A proline sits in a loop at one edge of the binding site on the target, primosomal replication protein N, beside strands that mix basic and nonpolar side chains. An 88-residue minibinder met this surface mainly through its first and third helices. The structures and binding effects described here are a prediction model's presumably reasonable estimates, and none was measured.

Target sequence: MVELSNQLNLGGSVSKPPKLTTSPAGIKHLRFVFDHQSEQQEAGLPRRSFVRILVVLSGSEAPQWANELTVGTQLQVTGFLNRIEDKNGVGKLVLHARQLVKI

Starting binder sequence: GSDDEYNRMSNSLLEAYRQDYKIELPQFIAKSVAELRANGAGGLVPEFLALGKKAWDELVSLDFKSSIDLFDWWDEYSEQFDRILARQ

The predicted pose of the binder on its target:
Amino acid sequence: MVELSNQLNLGGSVSKPPKLTTSPAGIKHLRFVFDHQSEQQEAGLPRRSFVRILVVLSGSEAPQWANELTVGTQLQVTGFLNRIEDKNGVGKLVLHARQLVKI
Amino acid sequence: GSDDEYNRMSNSLLEAYRQDYKIELPQFIAKSVAELRANGAGGLVPEFLALGKKAWDELVSLDFKSSIDLFDWWDEYSEQFDRILARQ
């Protein structure tokens, strides 16, 4: 059986200050708002693409990135998408990062 | 409806974190109590355990909307536990 993929590569910048939280076992969860802008081709026509998405990086690399990331830091993020509901019940996509790379 | 089922299924990652926390919280409490006693601060243990029970009751009963809500919820409790530990 073919396992369904869930992988996104997205380049952009940190748009709001990151926040670091810690689980009872000490697992770190870093989150930040991430903005993407690019020009893409769709049906042979140029389109401006604008995405604002929440990124969550969990695990042992999170503290180092919490120290390195500031508003404006440019990154390539690789990870998977999942859905949450915000406090108003509105569905949002969250990018769960597997890897961050400064660019 | 099936839209309601979709919304419930999209919280599966939240439930995975919540189950992890149900393992982690008792371990954190036990380790912290052992530390308090070893440091001669056993007088803080009843307060620490009372806070731990409150956190546990909320962990198992509250309707968290997202993993983000769960992370923030623990962040607030973590600060309260740290304040007790700082008094040892």

Each step mutated the best design so far, and mutations were carried forward only where stated.

## Step 1: positions 13 and 68

Leu13→Met changed a residue lying against target Asn82 and His96, and Ile68→Leu one against target Arg31 and Leu54. The calculation favored the pair, and both were kept. Those contacts persisted, Leu68 also reached target Ile84, and binder Phe71 met target Thr21. Better packing may have outweighed a lost hydrogen bond from binder Asn7 to target Arg83.

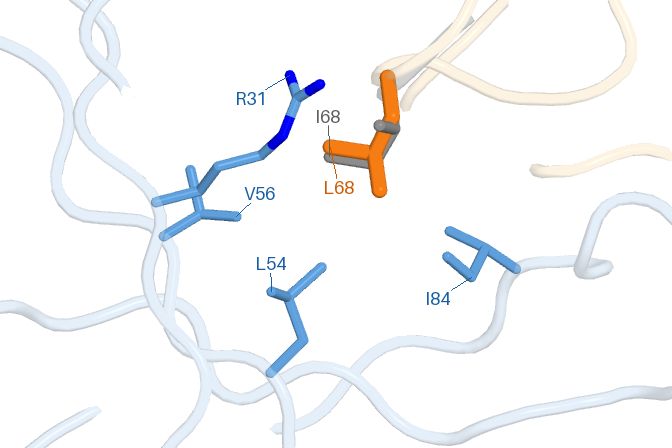
Ile68→Leu near target Arg31, Leu54 and Ile84, with the old side chain gray, the new one orange and target residues blue. Dashes in these pictures mark polar contacts in a single prediction; the text counts only contacts that most of the models share.

## Step 2: positions 12, 13, 21 and 67

Ser12→Pro, Met13→Leu, Tyr21→Trp and Ser67→His came together. Tyr21 had rested on target Ser23 and Pro24, while both binder serines only grazed the surface. The set was disfavored. His67 hydrogen-bonded to target His96, but binder Glu24 lost its bond to target Ser23, and proline may have strained the first helix.

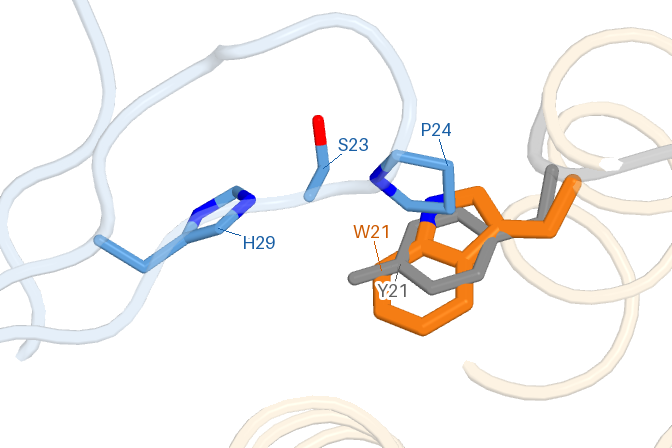
Tyr21→Trp beside target Ser23, Pro24 and His29.

## Step 3: positions 6, 11, 24 and 71

Tyr6→Ile, Asn11→Gly, Glu24→Arg and Phe71→Tyr were combined. Tyr6 had touched target Arg83, Glu24 had hydrogen-bonded to target Ser23 and the Ala25 backbone, and Phe71 had contacted target Thr21 and His29. The calculation strongly disfavored the variant and could not place it reliably. No single mutation could be blamed.

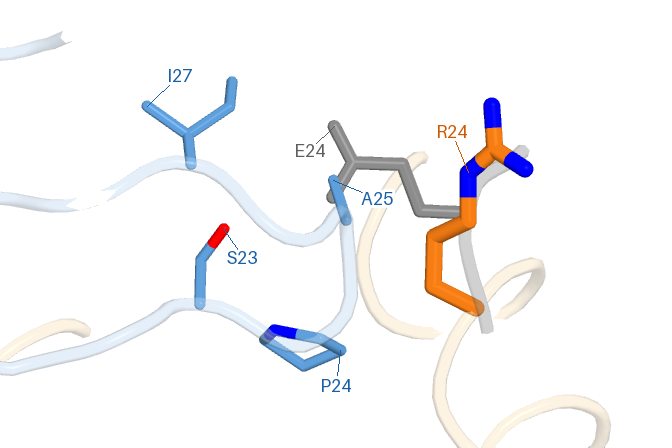
Glu24→Arg near target Ser23, Pro24 and Ala25.

## Step 4: positions 6 and 72

Tyr6→Trp enlarged the ring on target Arg83, while Asp72→Thr removed the salt-bridge partner of target Lys19 and Arg31. This pair was strongly disfavored. No dependable binding arrangement emerged, plausibly because the negative charge was gone.

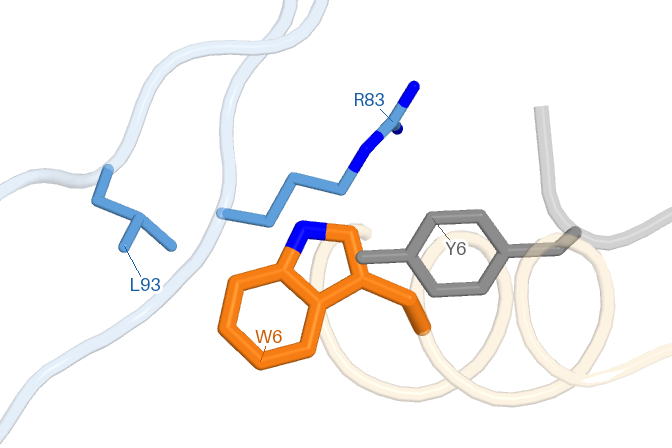
Tyr6→Trp, overlaid on the earlier pose, near target Arg83 and Leu93.

## Step 5: position 72

Asp72→Tyr alone replaced the acid between target Lys19 and Arg31. The calculation disfavored it heavily, leaving the binder's placement uncertain. Together with the threonine variant, this suggested that the basic pair needed a carboxylate opposite it.

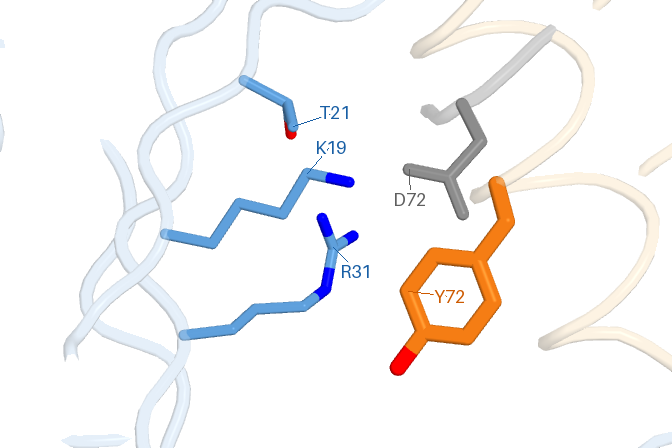
Asp72→Tyr beside target Lys19, Thr21 and Arg31.

## Step 6: positions 7 and 13

Asn7→Asp altered a residue brushing target Arg83 and Glu85, and Met13→Leu one lying on target Asn82 and His96. The result was disfavored. Leu13 kept the same partners, but Asp7 sat close to target Glu85, where like charges probably repelled.

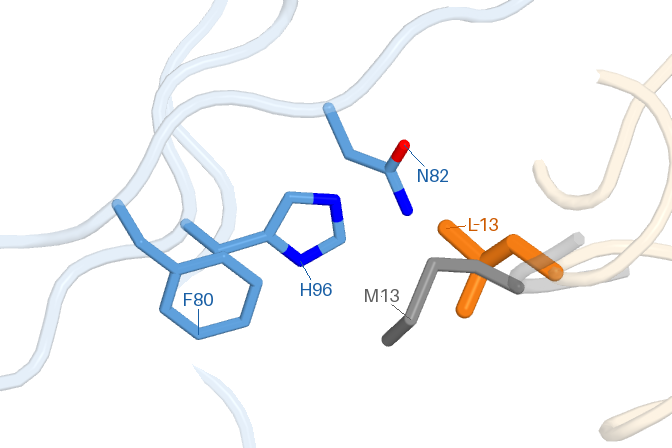
Met13→Leu near target Phe80, Asn82 and His96.

## Step 7: positions 13 and 62

Met13→Leu, at target Asn82 and His96, was paired with Leu62→Arg, at a loop position without lasting target contact. The calculation disfavored the combination. Neither residue changed partners, so the contacts offered no explanation, although flexible methionine may have fitted better than branched leucine.

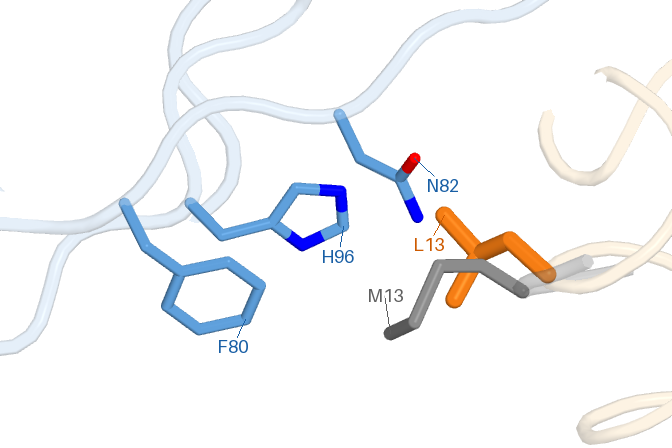
Met13→Leu with target Phe80, Asn82 and His96.

## Step 8: positions 24 and 28

Glu24→Leu replaced the hydrogen-bond partner of target Ser23 and Ala25, and Phe28→Leu a ring resting on target Pro24. The variant was strongly disfavored and had no trustworthy pose. Removing polar and aromatic contacts together probably loosened the modelled hold on this loop.

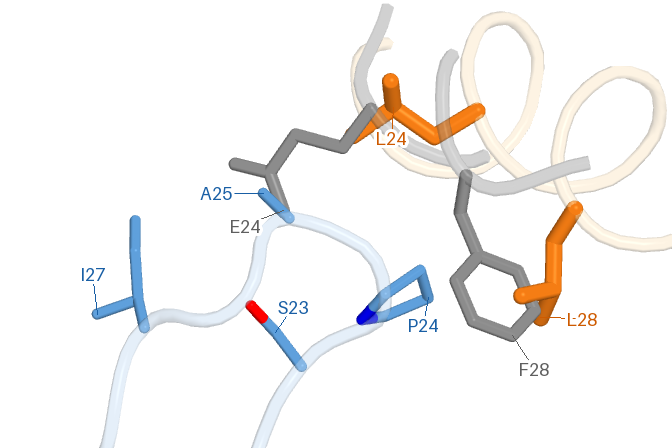
Glu24→Leu and Phe28→Leu near target Ser23, Pro24 and Ala25.

## Step 9: positions 25 and 75

Leu25→Phe changed a residue skimming target Pro24, and Asp75→Gln one against target Thr21. The calculation was essentially indifferent, and neither was kept. Phe25 stayed peripheral, while Gln75 added a hydrogen bond to the target Thr22 backbone, apparently with little net benefit.

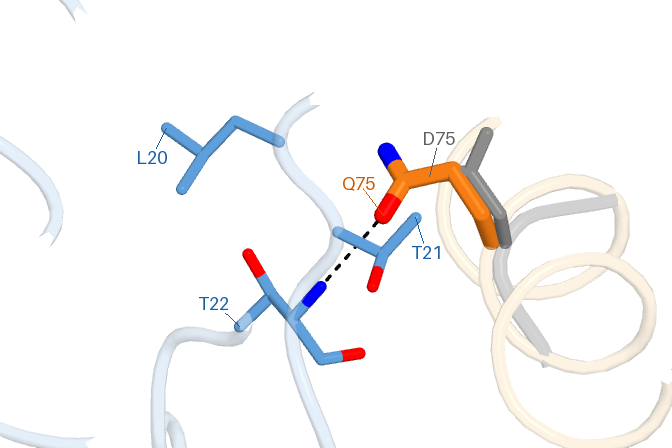
Asp75→Gln beside target Leu20, Thr21 and Thr22.

## Step 10: positions 6, 12, 13 and 68

Tyr6→Asp, Ser12→Ala, Met13→Pro and Leu68→Phe altered residues facing target Asn82, Arg83, His96 and the patch around Leu54. They were disfavored as a group. Phe68 reached target Val56 and Val94, but Asp6 lost target Arg83 and Pro13 lost target His96. Proline may also have distorted the helix.

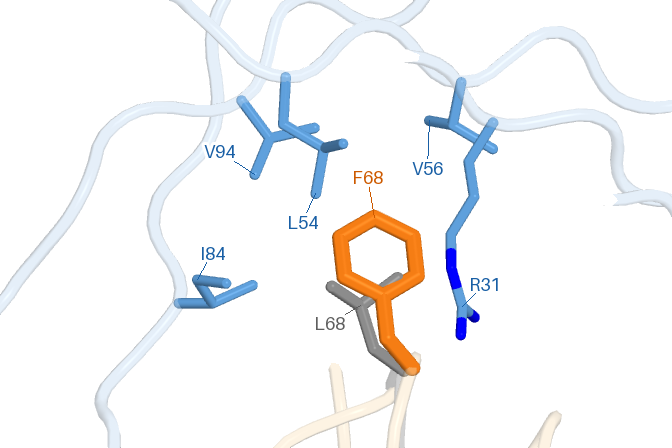
Leu68→Phe among target Arg31, Leu54, Val56, Ile84 and Val94.

## Step 11: positions 68 and 71

Leu68→Asp and Phe71→Arg put charges where leucine had touched target Arg31, Leu54 and Ile84, and phenylalanine target Thr21 and His29. The calculation strongly disfavored them and found no convincing placement. Loss of nonpolar packing was the likely cause.

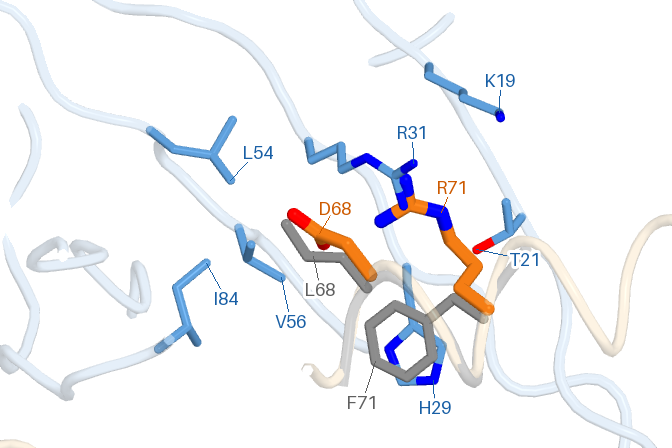
Leu68→Asp and Phe71→Arg, overlaid on the earlier pose, near target His29, Arg31 and Leu54.

## Step 12: positions 12 and 24

Ser12→Asn changed a residue grazing target Asn82, and Glu24→Asp shortened the acid bonded to target Ser23 and Ala25. This pair was disfavored. Asp24 still touched the loop but made neither hydrogen bond, suggesting that charge was insufficient without glutamate's reach.

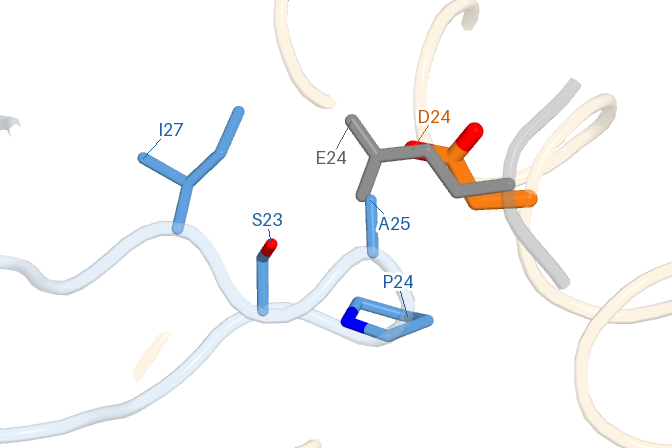
Glu24→Asp beside target Ser23, Pro24 and Ala25.

## Step 13: positions 67 and 68

Ser67→Leu and Leu68→Asp replaced a light contact with target Ile84 and fuller packing against target Arg31, Leu54 and Ile84. The variant was neither favored nor disfavored and was not retained. The binder adopted a different pose, with Leu67 on target Arg31 and Asp68 forming a possibly compensating salt bridge to target Lys19.

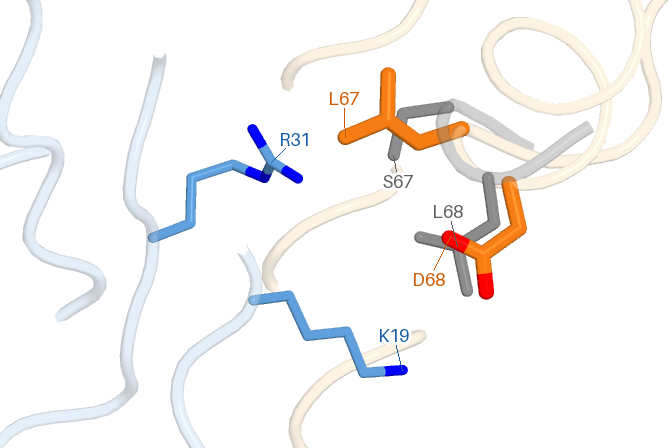
Ser67→Leu and Leu68→Asp near target Lys19 and Arg31, with the old binder overlaid on the new pose.

## Step 14: position 67

Ser67→Phe alone enlarged the residue that had scarcely reached target Ile84. The calculation favored it, and it joined the best design so far. The ring lay against target Val56, Ile84 and His96, probably covering a largely nonpolar patch that serine had left open.

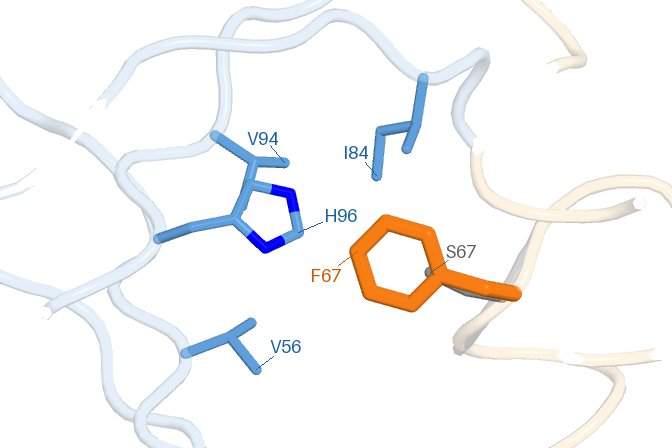
Ser67→Phe among target Val56, Ile84, Val94 and His96.

## Step 15: positions 6, 24, 25 and 28

Tyr6→Phe changed a residue now hydrogen-bonded to target Arg83, while Glu24→Asp, Leu25→Tyr and Phe28→Ser altered those around target Pro24. The set was heavily disfavored, with no reliable pose. Shortening the acid and removing the ring at the loop may both have contributed.

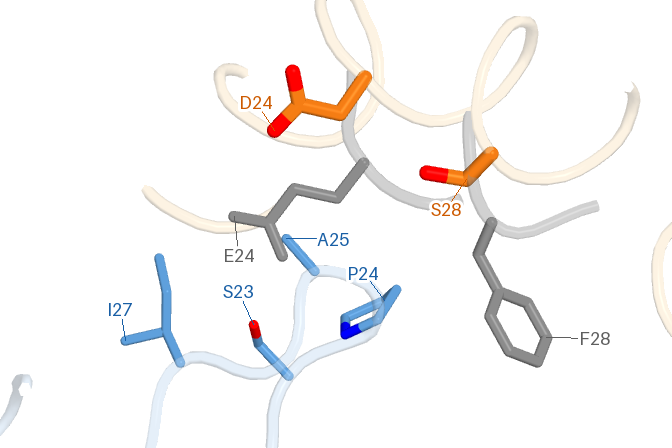
Glu24→Asp and Phe28→Ser, overlaid on the earlier pose, near target Ser23, Pro24 and Ala25.

## Step 16: positions 7, 13, 18 and 62

Asn7→Arg, Met13→Gly, Arg18→Lys and Leu62→Arg came together. Asn7 had brushed target Arg83 and Met13 had rested on target Asn82, while the others lacked stable contacts. The calculation disfavored the set. Arg7 formed a salt bridge with target Glu85, but Gly13 hardly reached Asn82 and binder Phe67 lost target Val56. Glycine may have cost both packing and helix stability.

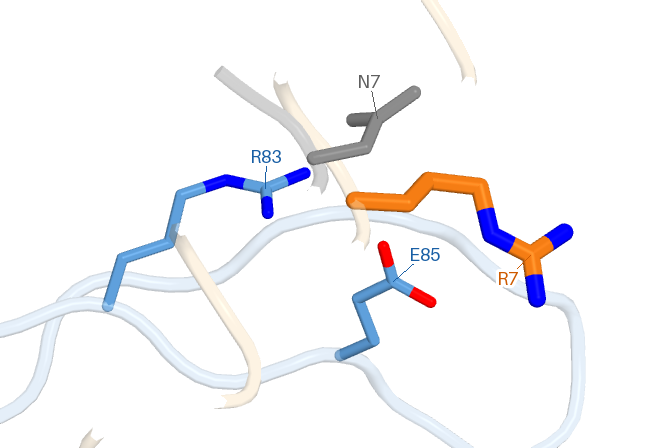
Asn7→Arg near target Arg83 and Glu85.

## Step 17: position 74

Trp74→Lys removed a ring that had lain on target Ser23 and Pro24 and hydrogen-bonded to the target Thr22 backbone. This single mutation was strongly disfavored, and the binder could no longer be placed with confidence. Lysine presumably could not reproduce the indole's broad face and fixed donor.

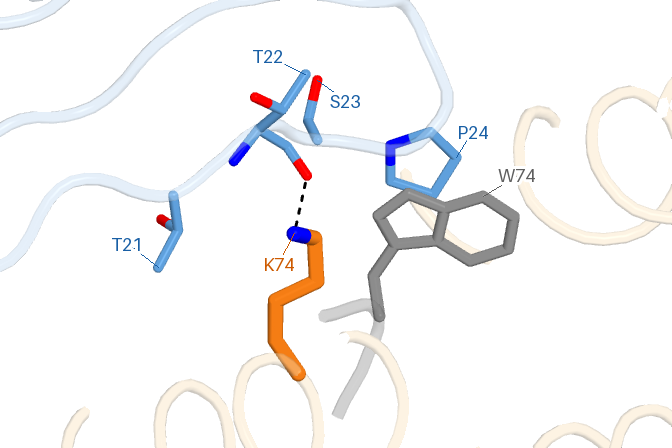
Trp74→Lys beside target Thr22, Ser23 and Pro24.

## Step 18: positions 7, 65, 78 and 82

Asn7→Arg, Lys65→Arg, Ser78→Arg and Asp82→Lys changed the binder's periphery. Asn7 had grazed target Arg83 and Lys65 target Lys87, while the others made no lasting contact. The calculation favored the set, and all were kept. Arg65 lay against target Asp86 and Lys87, hydrogen-bonding to the latter's backbone, and Arg78 reached target Thr22 despite the like charge of nearby target Lys28. These rim contacts may have helped, though none was tested alone.

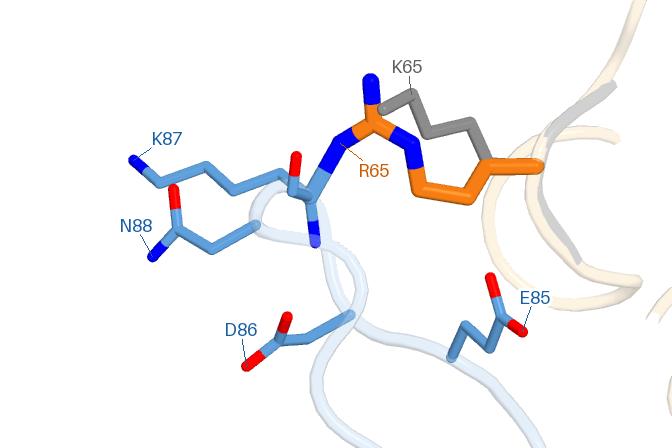
Lys65→Arg near target Asp86, Lys87 and Asn88.

## The resulting design and the target's preferences

Step 18 gave the best design overall, strongly favored over the start and with a confidently predicted interface. It carried Asn7→Arg, Leu13→Met, Lys65→Arg, Ser67→Phe, Ile68→Leu, Ser78→Arg and Asp82→Lys.

Final binder sequence: GSDDEYRRMSNSMLEAYRQDYKIELPQFIAKSVAELRANGAGGLVPEFLALGKKAWDELVSLDFRSFLDLFDWWDEYREQFKRILARQ

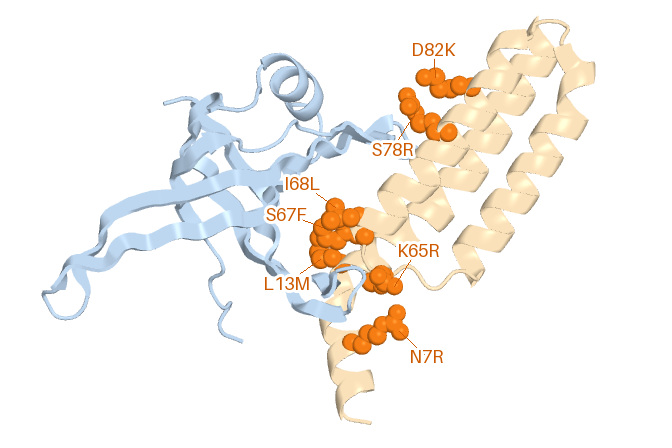
The final complex, with the target pale blue, the binder pale orange and side chains that differ from the start as orange spheres.

The predictions favored a binder that enclosed the target's Pro24 loop, paired with its basic residues and covered its nonpolar patch. Single mutations gave the clearest support, for tryptophan at binder position 74 against the loop, an acid at 72 opposite target Lys19 and Arg31, and phenylalanine at 67 over target Val56 and Ile84. Combined mutations pointed less firmly to glutamate at binder position 24, aromatic rings at 6, 28 and 71, methionine at 13, leucine at 68 and arginine at the rim.

The predictions argued against neutralizing binder Asp72, removing the Trp74 ring or shortening Glu24 and, more tentatively, against charging positions 68 and 71 together or placing proline or glycine within the first helix.